Supplementary Note: Sequential mutation of a nanobody directed at a HicB family protein

The target is a HicB family protein from Stenomitos frigidus; the sequence used may be one domain of it.

Target sequence: MDLTIELEQEEDGRWLAEVVDLPGVLVYGQSREDAVVRVKALALRVLADRLEQGESVAEFDHVAFLAA

Starting nanobody, numbered sequentially along the chain: QVQLVESGGGVVQPGRSLRLSCAASGSISILLGLGWYRQAPGKQRELVASIDILLNRINYADSVKGRFTISRDNSKNTMYLQMNSLKPEDTAVYYCYAEANQKDSGGDYSYYEYWGQGTQVTVSS

Predicted complex (target, then binder):
């Protein structure tokens, strides 16, 4: 499963990071690097939750994060 | 629906202490962060202290380091701000804040920011 991260700096200076392949998986960070680490952690928590709920993730042979 | 309610504000003399509480109600799927913000009259709301839940990190504004301590009690769904050695410049409305990723009935997630109503802290001689 390849997960694409998109980044944007907001007008208030916060960094928004989103995993576009997982709807609603986004966070803010105080720096670019912080936002990237936070969104990766969130994405992995979402995938773990899907597995724990018995949802089929047929492509879960690997997980890779890609820059957009 | 998630709701945040602050308590513990008041009027105190400089050098004294206050402890703010923030009680959360409702269910949270994935808690991302917790924090305290404050806003003095005529100023922008500023971060005072935060807990990054995903990365297990605590941050403080420089102006409060060594004086304020943020903590939480998961068994009570409550966050605290211990404010020691209070100064007149700490006078503000204090807001608790939470950010979460919430799972809907369809299994999709959405990002939410939650704010309390605010509690007044006044430090005056």
């Amino acid at each position: 499963m390849d997960l694409t991260i998109e980044l944007e700096q907001e007008e208030d200076g916060r960094w928004l990071a989103e995993v576009v392949d997982l709807p609603g998986v986004l966070v803010y960070g105080q720096s670019r690097e912080d936002a990237v680490v936070r969104v990766k952690a969130l994405a992995l928590r979402v995938l773990a939750d899907r597995l724990e709920q018995g949802e089929s993730v047929a492509e879960f042979d690997h997980v890779a994060f890609l820059a957009a | 629906q998630v709701q945040l309610v602050e308590s513990g504000g008041g009027v105190v003399q400089p050098g004294r202490s206050l402890r703010l509480s923030c009680a959360a109600s409702g269910s949270i799927s994935i808690l991302l962060g917790l924090g305290w913000y404050r806003q003095a009259p005529g100023k922008q709301r500023e971060l005072v202290a935060s807990i990054d839940i995903l990365l297990n990190r605590i941050n403080y504004a420089d102006s409060v380091k060594g004086r304020f301590t943020i903590s939480r009690d998961n068994s009570k769904n409550t966050m605290y701000l211990q404010m020691n050695s209070l100064k007149p410049e700490d006078t503000a409305v204090y807001y608790c804040y939470a950010e979460a990723n919430q799972k809907d009935s369809g299994g999709d997630y959405s990002y939410y920011e939650y704010w309390g109503q605010g509690t007044q802290v006044t430090v005056s001689s």

Structures and binding effects in this note are all computational inferences; none was observed in an experiment.

The first variant carried N101→I in CDR3, the third binding loop. In the starting design, N101 hydrogen-bonded to the backbone of the target's G24, in a loop, and packed against the target's L42, on a helix. The variant is predicted to bind more tightly, and I101 became part of the working design. The modelled I101 kept the packing on L42 but gave up the hydrogen bond to G24. A likely reason is that a greasy side chain suits L42 better than a polar one does.

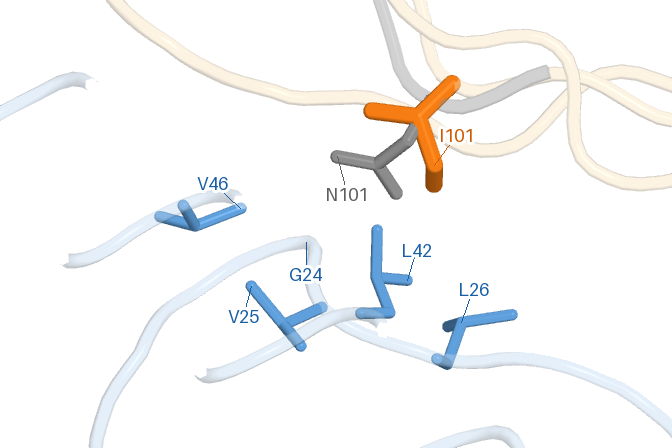
Close-up of N101→I, with the old side chain in gray, the new one in orange and target residues G24, V25, L26, L42 and V46 in blue. These views use one predicted model apiece and draw its polar contacts as dashes; the discussion ignores those that don't recur across predictions.

The next variant changed D52→G in CDR2. D52 packed on the target's helical R38 and formed a salt bridge with it, although it also sat near the like-charged D34 of the target. Computed binding went down by a large margin, so D52 was kept. The model gave no reliable placement for G52. The loss is consistent with removing the negative charge that paired with R38, since glycine has no side chain to replace it.

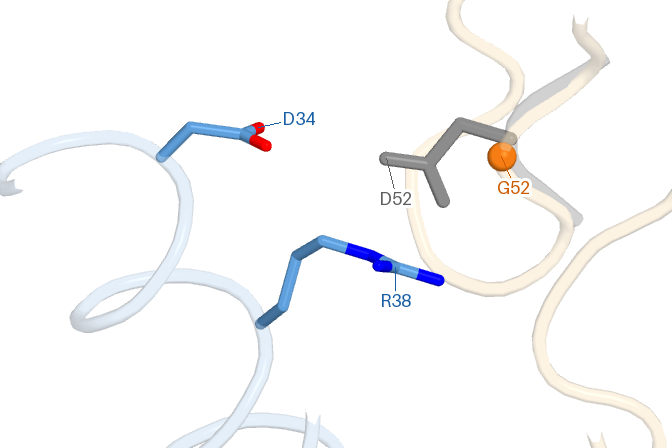
Close-up of D52→G, with target residues D34 and R38.

R57→K/Y97→M paired a mutation in CDR2 with one in CDR3. R57 formed a salt bridge with the target's D34, while Y97 made only a faint contact with the target's R14. The variant is predicted to bind about as well as the working design, which was left unchanged. Neither K57 nor M97 held a steady contact with the target. The R57 salt bridge may therefore contribute little, though a compensating effect of M97 cannot be excluded.

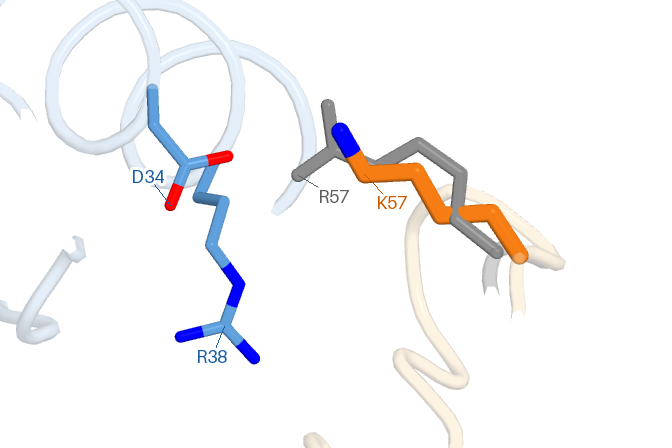
Close-up of R57→K, with target residues D34 and R38.

Two CDR3 tyrosines changed together in Y109→H/Y111→F. Y109 packed on the target's G24 and V46 and hydrogen-bonded to its D49; Y111 packed on the target's L26 and Y28. The pair is predicted to destabilize the complex, and both tyrosines were retained. H109 still packed on V46 but lost G24 and the bond to D49, whereas F111 kept both of its neighbors. E113 of the binder also came to rest on the target's Y28. The lost polar contact with D49 may explain the result, but the two mutations were not separated.

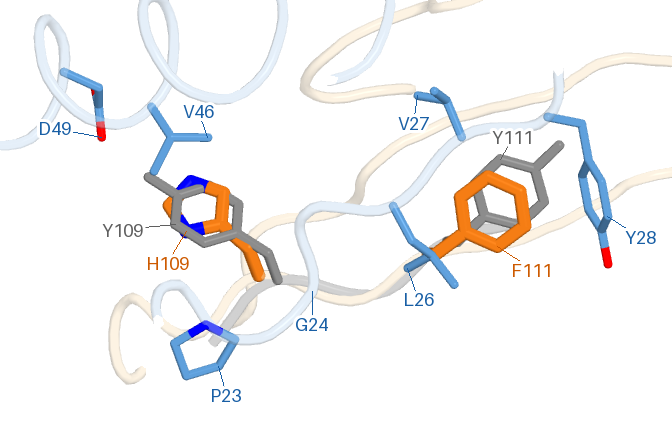
Close-up of Y109→H and Y111→F, with target residues P23, G24, L26, V27, Y28, V46 and D49.

Four mutations came together in S29→T/I53→D/K103→R/Y111→R. S29 in CDR1 and I53 in CDR2 had no steady contact with the target. In CDR3, K103 formed a salt bridge with the target's D49, and Y111 packed on the target's L26 and Y28. The variant is predicted to bind better, and all four mutations entered the working design. T29 now packed on D49. D53 formed a salt bridge with the target's R45, and its backbone hydrogen-bonded to the same residue. R103 packed on the target's Q53 and paired with E55 instead of D49, while R111 packed on L26 and hydrogen-bonded to its backbone. Elsewhere, L32 lost its packing on V27 and its backbone hydrogen bond to R38. The new pairings of opposite charge offer a plausible reason, but no single mutation can be credited.

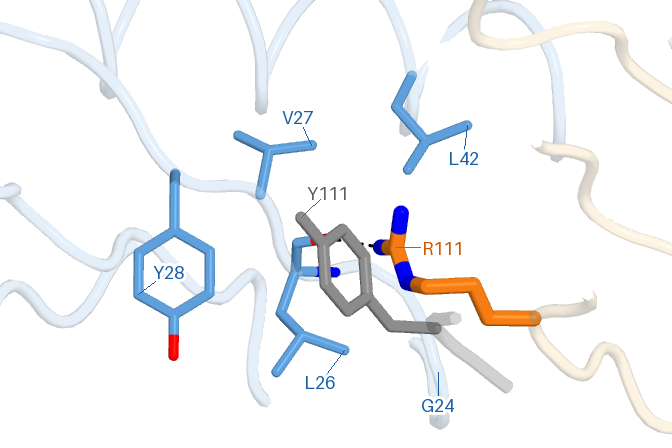
Close-up of Y111→R, with target residues G24, L26, V27, Y28 and L42.

Y109→Q was then tested alone. In the updated working design, Y109 packed on the target's V46, D49 and R50, all on one helix, and hydrogen-bonded to D49. With glutamine in its place, the complex is predicted to be less stable, and Y109 stayed. Q109 hydrogen-bonded to both D49 and R50 but no longer packed on its neighbors, and R103 shifted its salt bridge from E55 to D49. Polar contacts alone probably do not make up for the lost aromatic surface.

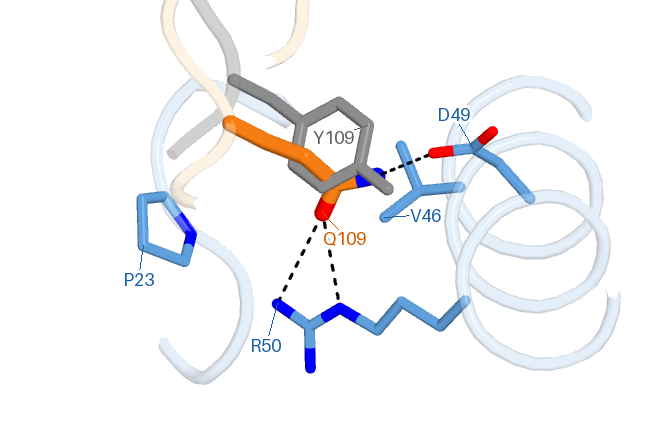
Close-up of Y109→Q, with target residues P23, V46, D49 and R50.

T29→A/R103→P altered CDR1 and CDR3. T29 packed on the target's D49; R103 packed on Q53 and formed a salt bridge with E55. Computed binding fell sharply, and the working design kept T29 and R103. A29 and P103 each made only a slight contact with D49, although D108 of the binder gained packing on the target's P23. Loss of the positive charge at position 103, close to acidic target residues, may be part of the cause, but the two mutations were not tested apart.

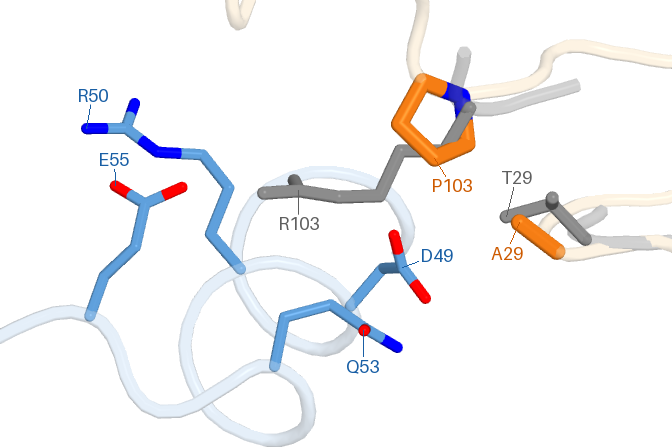
Close-up of T29→A and R103→P, with target residues D49, R50, Q53 and E55.

L31→A/L32→I changed two neighbors in CDR1. L31 touched the target's R45 only lightly, and L32 packed on its L42. The pair is predicted to stabilize the complex, and both mutations were carried forward. A31 and I32 kept the same contacts as the leucines, and R111 gained packing on G24. Meanwhile T29 lost its packing on D49, and the salt bridges from D53 to R45 and from R103 to E55 disappeared. The listed contacts do not explain the gain.

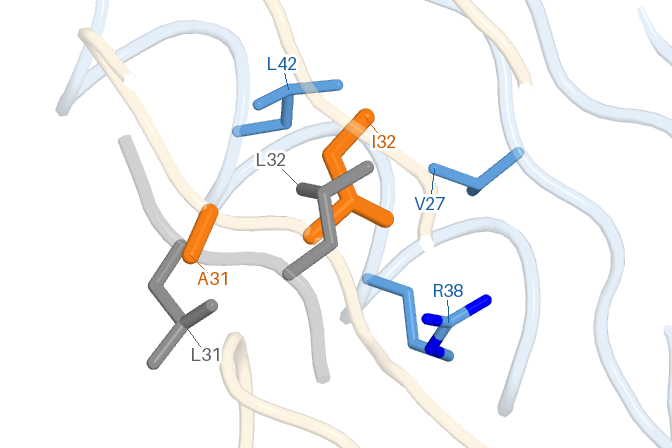
Close-up of L31→A and L32→I, with target residues V27, R38 and L42.

The following variant was D53→Q/L54→Y/N59→Y/I101→L. D53 now reached the target's R45 through a backbone hydrogen bond. L54 packed on R38, L42 and R45 and also made a backbone hydrogen bond to R45. N59 brushed Q30, and I101 packed on G24, L42 and V46. This combination is predicted to bind much more weakly, and none of it was adopted. Q53 had no steady contact, Y54 packed only on R45, Y59 still only brushed Q30, and L101 lost V46. L55 gained packing on A41, and R111 a hydrogen bond to the backbone of G24. The reduced greasy packing at positions 54 and 101 may have contributed, but the mutations cannot be ranked.

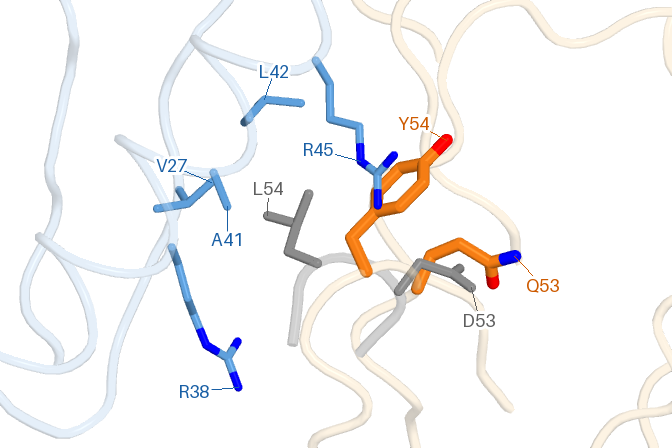
Close-up of D53→Q and L54→Y, with target residues V27, R38, A41, L42 and R45.

L54→Y returned with a different partner in L54→Y/Y109→M. The old residues had the contacts already described: L54 with R38, L42 and R45, and Y109 with V46, D49 and R50. Again the computed binding dropped by a large amount, and the working design stood. Y54 packed on A41 and R45 without the backbone hydrogen bond, and M109 made only slight contacts with P23, V46 and D49. Methionine cannot replace the tyrosine's hydrogen bond to D49, which is one possible reason; the share due to Y54 is unknown.

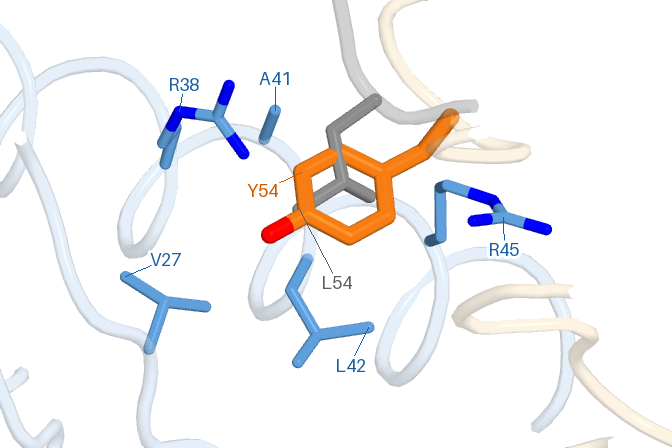
Close-up of L54→Y, with target residues V27, R38, A41, L42 and R45.

L34→V fell in CDR1, at a residue with no steady contact with the target. Predicted binding was essentially unchanged, and L34 was kept. V34 made no steady contact either, which fits the neutral result.

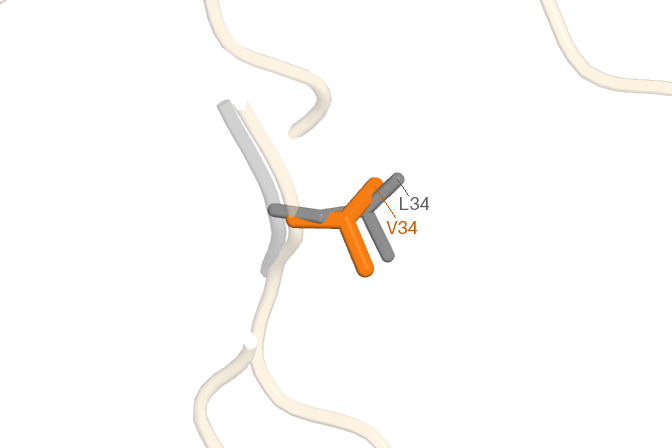
Close-up of L34→V, with no target residue close enough to be drawn.

Q102→V/D108→E altered two CDR3 residues, neither of them in steady contact with the target. The variant is predicted to bind about equally well, and the working design did not change. V102 and E108 also lacked steady contacts, so a small effect is unsurprising.

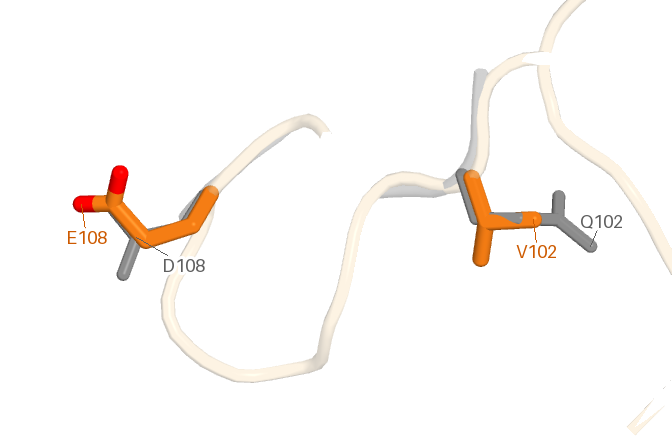
Close-up of Q102→V and D108→E, with no target residue close enough to be drawn.

In I30→R, the CDR1 residue replaced was one that packed on the target's R45 and V46. The mutation is predicted to weaken binding, and I30 remained. R30 formed a salt bridge with the target's E52 and still packed on R45, but lost V46; R103 regained its salt bridge with E55. Placing a positive charge beside R45 probably costs more than the new salt bridges return.

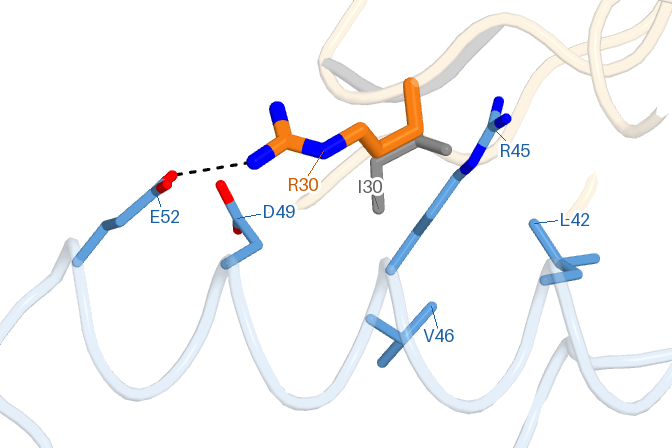
Close-up of I30→R, with target residues L42, R45, V46, D49 and E52.

Y109→W replaced one aromatic residue with a larger one, at the position that packed on V46, D49 and R50 and hydrogen-bonded to D49. The variant is predicted to bind worse, and Y109 was retained. W109 preserved all of those contacts and added packing on E55, so the contacts do not account for the loss. The extra bulk may be poorly accommodated.

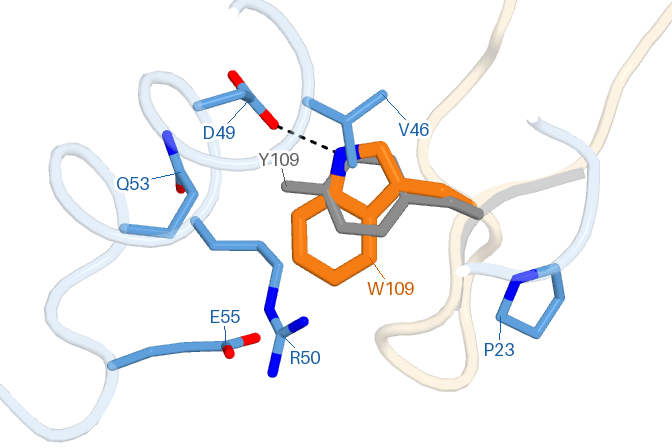
Close-up of Y109→W, with target residues P23, V46, D49, R50, Q53 and E55.

D53→Y/L54→G/E99→R/Y109→F combined two CDR2 and two CDR3 mutations. D53 and L54 both made backbone hydrogen bonds to R45, and L54 also packed on R38, L42 and R45. E99 had no steady contact, and Y109 held its place against V46, D49 and R50. The variant is predicted to bind far more weakly, and the working design was unchanged. None of the four new residues could be placed reliably, so the contacts cannot show which mutation mattered.

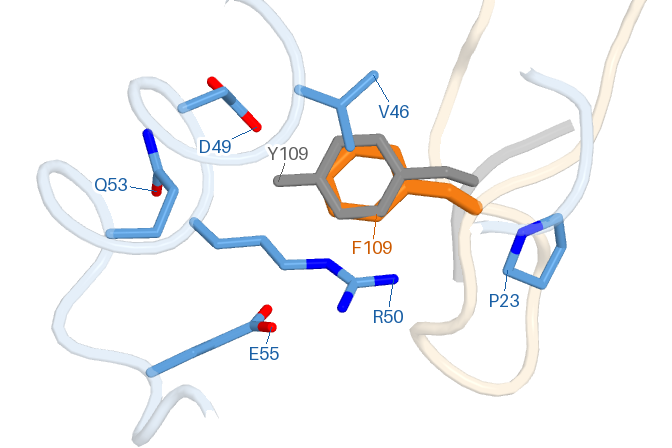
Close-up of Y109→F, with target residues P23, V46, D49, R50, Q53 and E55.

I101→V/R111→E changed two CDR3 residues. I101 packed on G24, L42 and V46; R111 packed on G24 and L26 and hydrogen-bonded to the backbone of L26. Computed binding stayed about level, and neither mutation was adopted. V101 kept only L42, and E111 kept its packing but not its hydrogen bond. I32 gained packing on V27, and R103 a salt bridge with E55, which may have offset the losses.

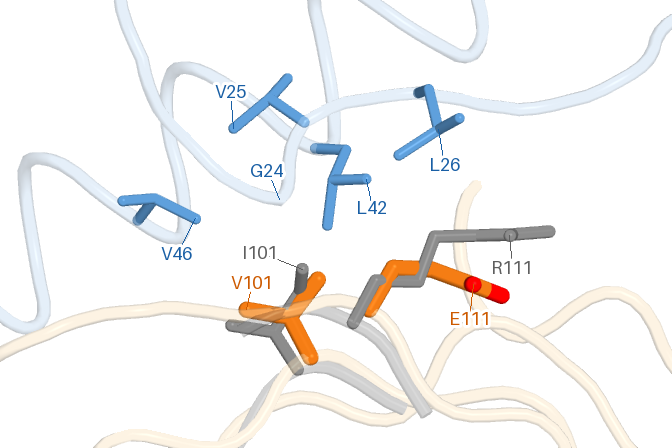
Close-up of I101→V and R111→E, with target residues G24, V25, L26, L42 and V46.

The best design overall is therefore the one reached with L31→A/L32→I. It differs from the start by S29→T, L31→A, L32→I, I53→D, N101→I, K103→R and Y111→R, and is predicted to bind far more tightly than the starting nanobody.

Final nanobody: QVQLVESGGGVVQPGRSLRLSCAASGSITIAIGLGWYRQAPGKQRELVASIDDLLNRINYADSVKGRFTISRDNSKNTMYLQMNSLKPEDTAVYYCYAEAIQRDSGGDYSRYEYWGQGTQVTVSS

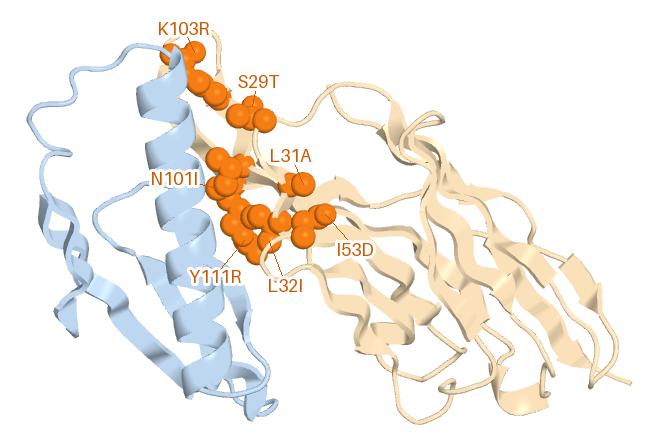
The whole final complex, with the target in pale blue, the binder in pale orange and the side chains that differ from the start as orange spheres.

For this target, the predictions favor a binder that covers the helix running from R38 to D49 with greasy, acidic and aromatic side chains, each in its place. Position 52 calls for an acidic residue to pair with R38; its replacement by glycine, tested alone, was very costly. Position 109 calls for tyrosine, which both packs and hydrogen-bonds: glutamine and tryptophan were each worse alone, and histidine, methionine and phenylalanine appeared only in weaker combinations. Position 30 favors a greasy residue near V46 over a positive charge beside R45. At position 101, isoleucine improved on asparagine, and valine may be tolerated.

Other lessons are less certain because mutations came together. Leucine at 54 looks worth keeping, since every variant that replaced it was much weaker. Aspartate at 53 and arginine at 103 belong to a favorable set, and variants that removed either one fared badly. Position 111 appears more permissive, as arginine came with a gain and glutamate with no clear change. The salt bridge from R57 to D34 may matter little. Positions 34, 102 and 108, away from the target, offer little to gain from the conservative or modest changes tried.